Q: My target is a DUF7674 domain-containing protein from Enterobacterales, possibly just one domain of it: MTNDELIDKLNNFFPVFREIHGEHDGIYLIFGGFGTFFADLINLYGSGKVEEKSYFSQNIASIYKDEDILIKEIKNIFSFVDDLFLYQGDDVKDILNTCIFEAIMGSDYSYNLARKYLSKETYNHYLEITKRVI

The starting design is a 68-residue minibinder: MLEEIKDLANKLEELEEKGLSKKERIEKWEEFLKERQKVVAKNPDDTMEERYALWAVFKGFKKWVNKP

Structure prediction before any mutation:
């Protein structure tokens, strides 16, 4: 899968993210923004609060006030990430490591949700790349 | 690894003061991506805290590049 195809896939699956984040040039900028978005959703679900200085804070609280909609988006993101990790090559895995797994590693909520919604193989990789010791 | 992370953070602070064009900021972003990769490769035994500190610098660079 080319970078342009991966960007198109992301934008088609996550139109809320695309609308909030806007147009950017380069896959690491786009996926880095997506990782920040994901971390913000996870924190909103886990704590009930969005950090005041969060990049997405104004939009996220309004759009995802319904907890069922919020957890559905979180599940869909984990499913998307899992599919990419399992079936794509090393270039895509580097994007996932740099932009997604490292973005969400700062919260225990992320590890609890990842344990539920990632495949075992992808979850073990998340633990490994983020240096989480069990 | 902490010294390498601090060096990258200091570089971002210096760049933020220069008033660079979008094109120039993208060039520095790509240089940062290369330098980040070297730091990761050089430090295979980094800790969770060190890896997350590196992410914080990545996030700061990304925010700076994306300024209007």

How does it sit on the target?

A: It has no reliably predicted placement. All structures and binding effects discussed here are computed, not measured. Each candidate mutates the binder and is compared with the baseline, the best design so far.

Q: What's the binding verdict on M48->Q with W55->Y, both in helix 3?

A: Unfavorable: weaker predicted binding. Both mutations reduce hydrophobic surface, but without a dependable pose, no contact explains the result.

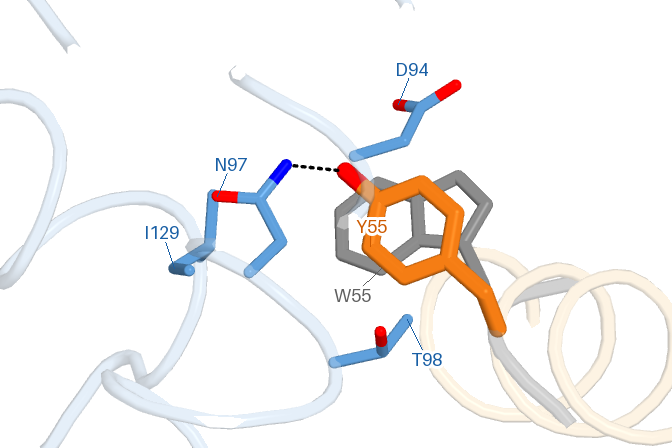
W55->Y near target D94, N97, T98 and I129, with the old binder overlaid on the new pose (old side chain gray, new orange, target residues blue). The close-ups each come from a single predicted structure, whose polar contacts are dashed; the description keeps to bonds found in a majority of the models.

Q: Is M48->V with W55->L worth synthesizing for tighter binding?

A: No, it is predicted to bind worse. These smaller side chains stay hydrophobic, but placement remains uncertain and their effects cannot be separated.

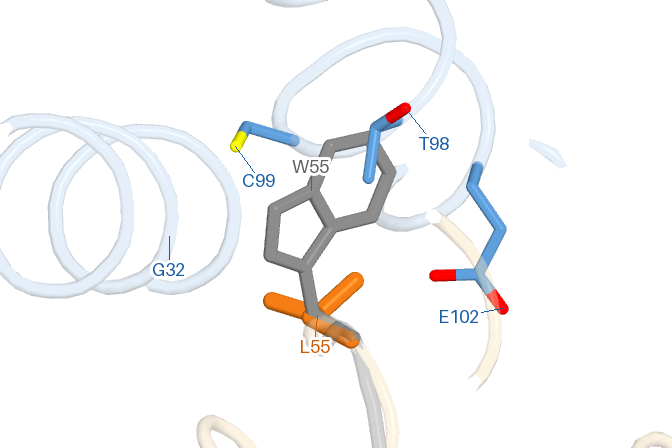
W55->L near target G32, T98, C99 and E102, old binder overlaid.

Q: What outcome is expected for D46->M, in the loop before helix 3?

A: Binding is likely impaired. A negative charge gives way to a nonpolar chain, though the pose is too uncertain to say why that matters.

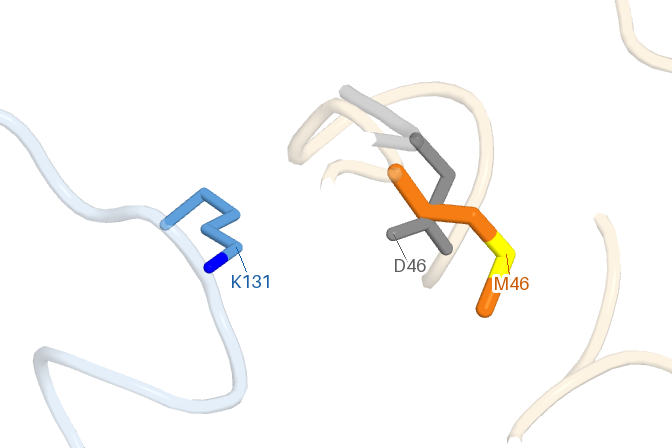
D46->M near target K131.

Q: What's the verdict on M48->E?

A: Unfavorable: computed binding weakens. Here a nonpolar chain becomes charged, again with no trustworthy contacts to interpret.

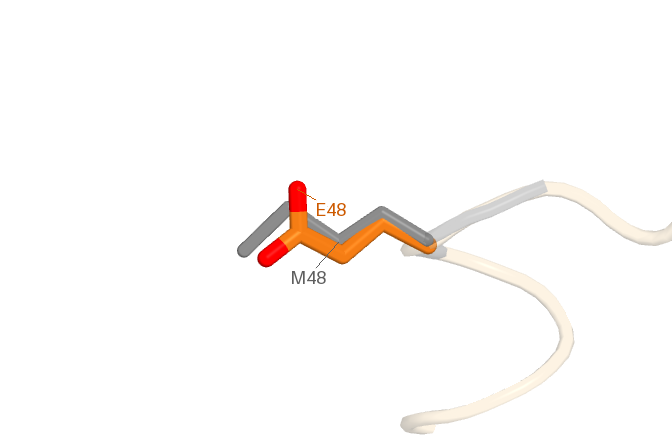
M48->E, old binder overlaid, with no target residue close enough to draw.

Q: Is R51->P, in helix 3, worth making?

A: No, weaker binding is expected. Proline tends to disrupt helices, a possible cause that the unsettled pose cannot confirm. The starting design remains the baseline.

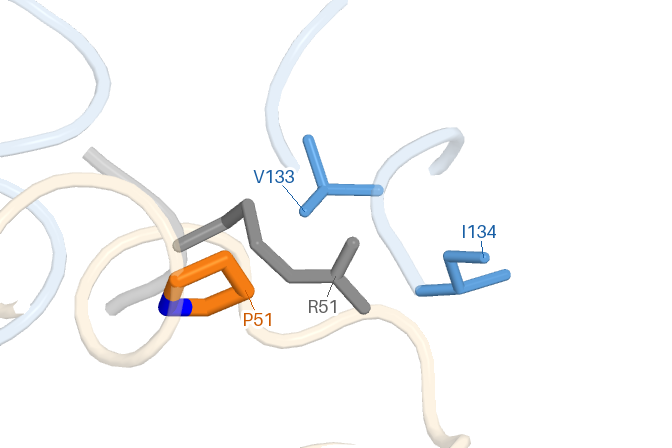
R51->P near target V133 and I134, old binder overlaid.

Q: How does Q37->R, in helix 2, compare with the baseline?

A: Predicted binding improves greatly, and this becomes the baseline. The binder now has a credible pose, with R37 just grazing target Y28 and D94. Attraction between arginine and the acidic D94 may help, although such light contact hardly explains so large a gain.

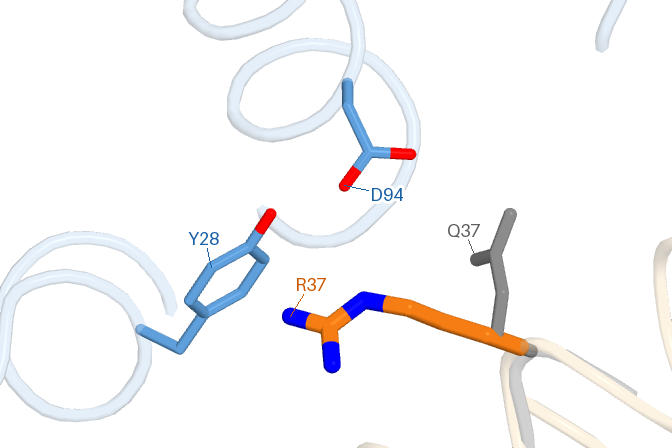
Q37->R near target Y28 and D94.

Q: What's the verdict on W55->Y with N66->M, both in helix 3?

A: Favorable: stronger predicted binding, so both carry forward. Binder Y55 keeps tryptophan's packing against target E102 and A103 but loses C99. M66 gives up asparagine's hydrogen bond to target H24 and rests against both H21 and H24. Binder K62 also loses contact with target L29. Flexible methionine may suit the histidine rings, but neither mutation can be credited alone.

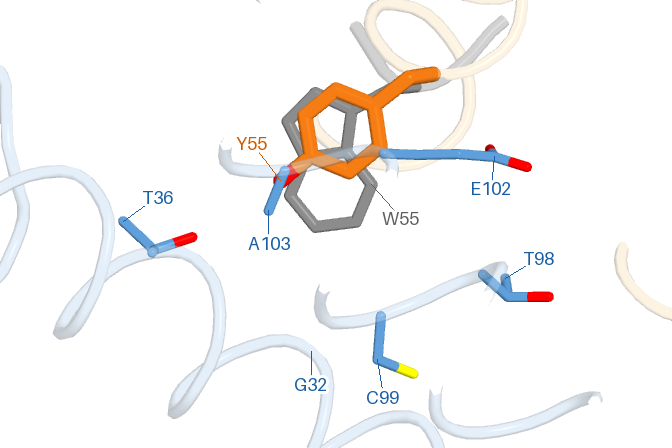
W55->Y near target C99, E102 and A103.

Q: Is K62->Y, in helix 3, worth synthesizing?

A: Yes, it is predicted to bind tighter and becomes the baseline. Lysine lies only against target G32, whereas tyrosine covers L29, G32 and G33 and hydrogen-bonds to H21. The glycines probably leave room for a flat ring against the target helix.

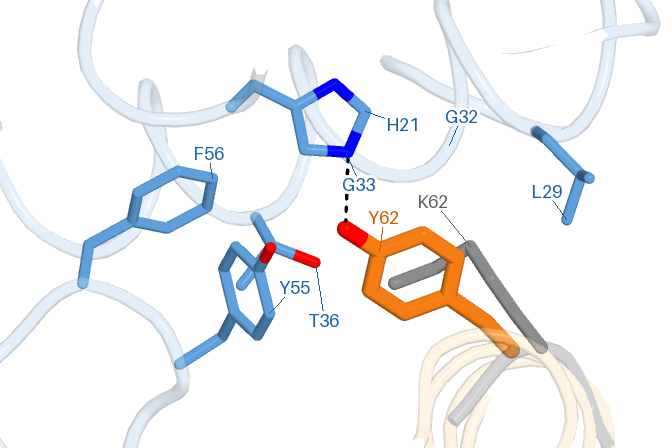
K62->Y near target H21, L29, G32 and G33.

Q: What should I expect from D46->E with R51->E?

A: Severely impaired binding is predicted. Binder D46's salt bridge to target K131 becomes simple packing. R51's salt bridge to target E102, packing against E102 and M105, and hydrogen bond to the I129 backbone all disappear. The new binder E51 pairs with target R132 and the pose shifts, but that pairing apparently cannot compensate.

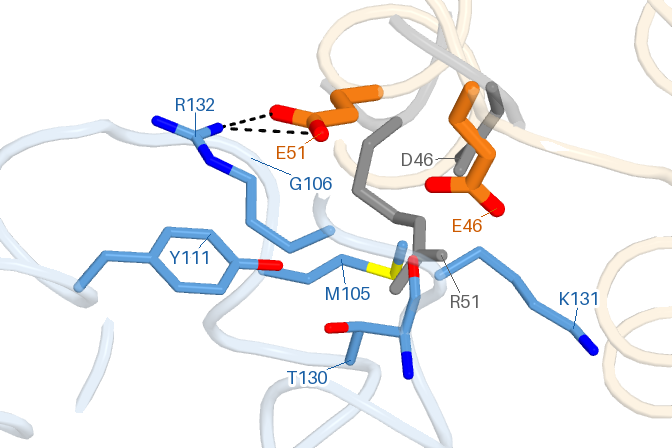
R51->E and D46->E near target M105, K131 and R132, old binder overlaid.

Q: What's the verdict on F58->R with Y62->F, both in helix 3?

A: Unfavorable: weaker modelled binding. Binder F58 rests against target G32 and T98, while arginine instead touches A103 and hydrogen-bonds to T36 and the G32 and C99 backbones. Binder F62 loses the bond to target H21 and trades G32 for target Y55 and F56. The binder also shifts, making blame hard to assign.

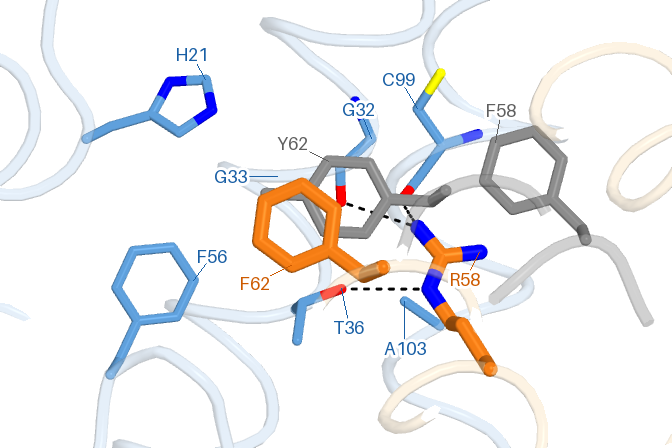
Y62->F and F58->R near target H21, G32, T36, F56 and C99.

Q: Is R51->H worth making?

A: No, it is expected to bind worse. Histidine still lies against target E102 and M105, but a hydrogen bond replaces the E102 salt bridge, and the I129 backbone bond is gone. Arginine's charge and reach both seem useful.

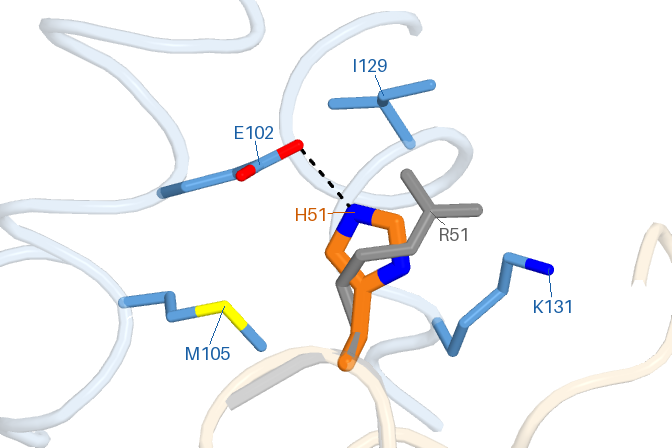
R51->H near target E102, M105, I129 and K131.

Q: How does R51->A with neighboring Y52->E compare?

A: Predicted binding is far weaker. Alanine loses all of arginine's contacts, and glutamate loses tyrosine's packing against target M105 and G106. Each merely brushes G106 in a shifted pose. Uncovering the hydrophobic M105 probably contributes to their joint cost.

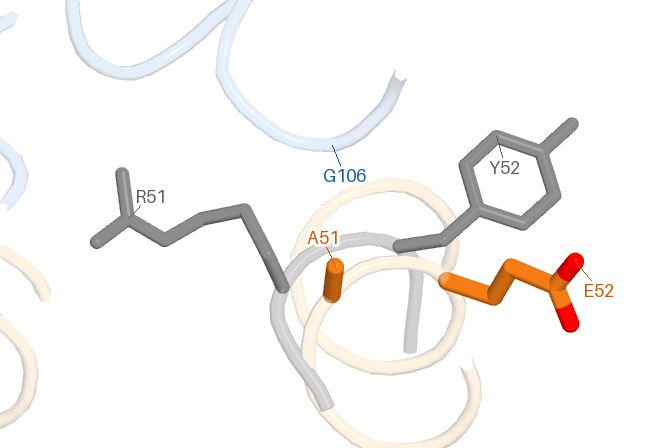
R51->A and Y52->E near target G106, old binder overlaid.

Q: What's the verdict on R51->I?

A: Strongly unfavorable: much weaker computed binding. Isoleucine retains only the contact with target M105, the pose moves, and binder M48 loses its own hold on M105. Histidine's milder penalty suggests that keeping a polar link to target E102 matters.

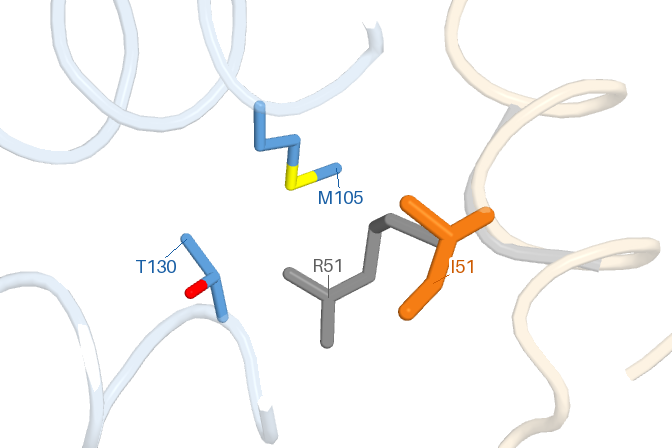
R51->I near target M105 and T130, old binder overlaid.

Q: Is M48->I worth synthesizing?

A: No, it is predicted to bind far worse. Methionine nestles among target M105, Y111, K131 and R132, while isoleucine only skims T130 and K131. Though also hydrophobic, the shorter, branched chain probably cannot reach into that patch.

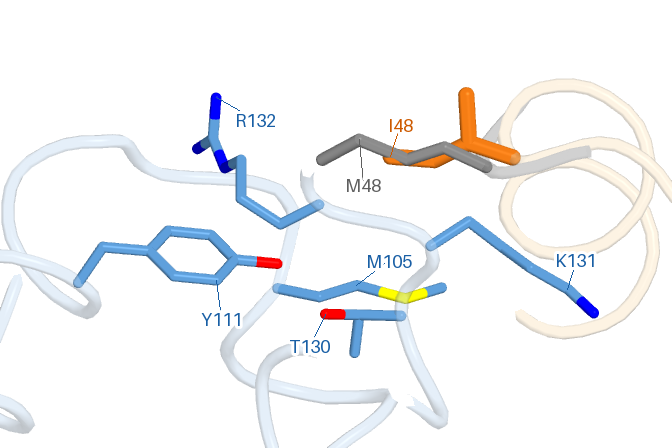
M48->I near target M105, Y111, T130, K131 and R132.

Q: What is expected of Y55->R on the binder?

A: Binding is predicted to fall sharply. Tyrosine lies against target E102 and A103; arginine hydrogen-bonds to their backbones and contacts E102 and M105. Binder R51 loses its packing against E102, so the two arginines may compete, and the new bonds apparently do not replace the ring.

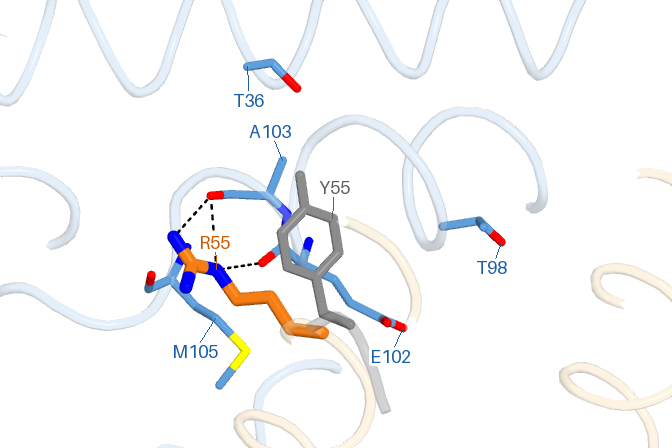
Y55->R near target E102, A103 and M105.

Q: What's the verdict on M66->H?

A: Unfavorable: weaker predicted binding. Both side chains touch target H21, H24 and Y55, and histidine adds hydrogen bonds to each, so the contacts don't explain the loss. The cost of stripping water from a polar ring is one possibility.

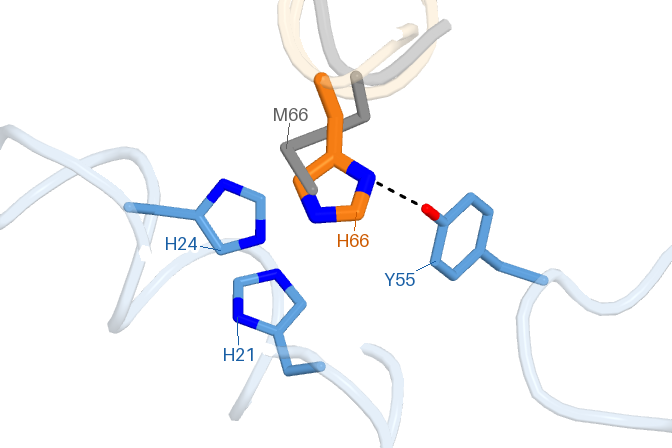
M66->H near target H21, H24 and Y55.

Q: Is F58->R worth making on its own?

A: No, much weaker binding is expected. Ring packing against target G32 and T98 again gives way to hydrogen bonds with T36 and the G32 and C99 backbones. The pose shifts, and binder R36 loses target T98. This spot probably accommodates a charge poorly. The pairing with Y62->F fares less badly, so that mutation may soften the damage.

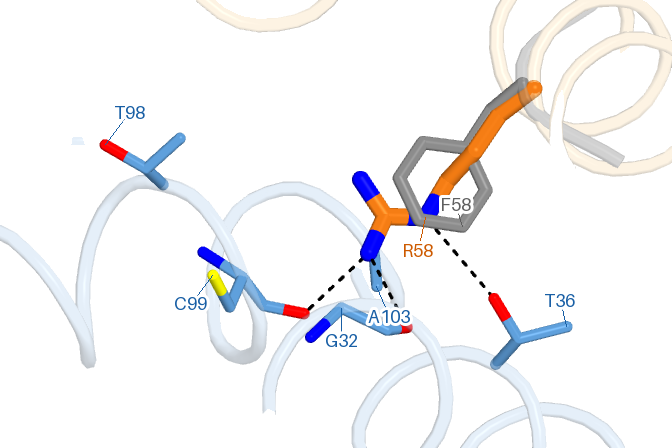
F58->R near target G32, T36, T98 and C99, old binder overlaid.

Q: How does W29->F, in helix 2, compare?

A: Predicted binding is comparable, and the baseline keeps W29. Either ring lies against target Y28 and L29, suggesting that the smaller aromatic is enough.

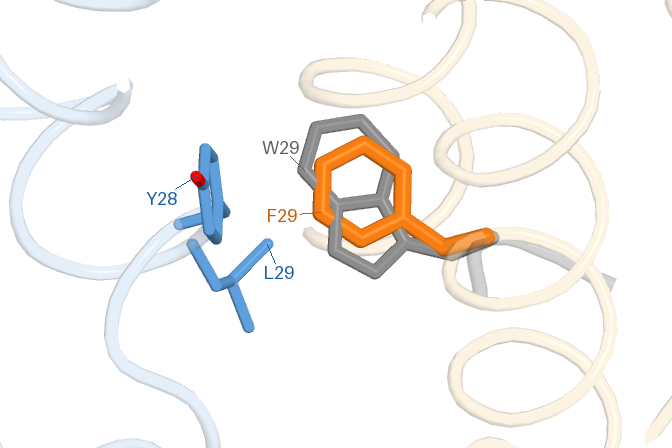
W29->F near target Y28 and L29.

Q: Which design is best overall?

A: The one carrying Q37->R, W55->Y, K62->Y and N66->M: MLEEIKDLANKLEELEEKGLSKKERIEKWEEFLKERRKVVAKNPDDTMEERYALYAVFKGFYKWVMKP

Its predicted binding is far stronger than the starting design's, with a confidently modelled interface where binder R37 forms a salt bridge to target D94.

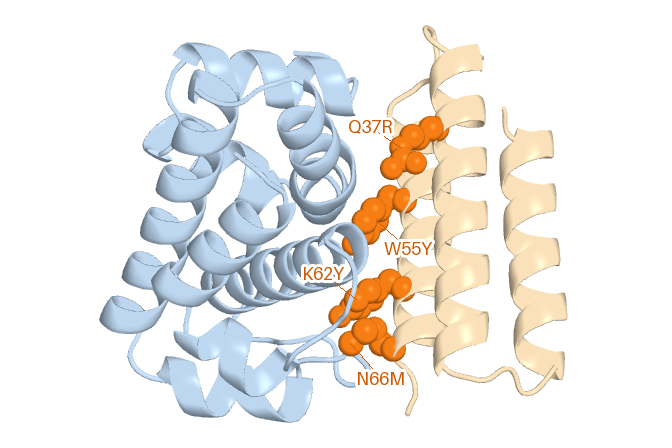
The final complex, target pale blue and binder pale orange, with side chains that differ from the start as orange spheres.

Q: What does this target want from a binder?

A: The predictions favor complementary charges around aromatic and methionine packing. Binder R37 pairs with target D94, binder R36 and R51 with target E102, and binder D46 with target K131.

Along binder helix 3, they favor long, flexible methionine at 48 for the target's M105 and Y111 patch, and at 66 beside its histidines. Rings suit binder positions 55 and 58, as does tyrosine at 62, over target G32 and G33. Binder position 29 accepts tryptophan or phenylalanine.

They disfavor replacing binder R51, shortening M48 to isoleucine, and placing arginine at 55 or 58 or histidine at 66. Those polar replacements add hydrogen bonds yet weaken predicted binding.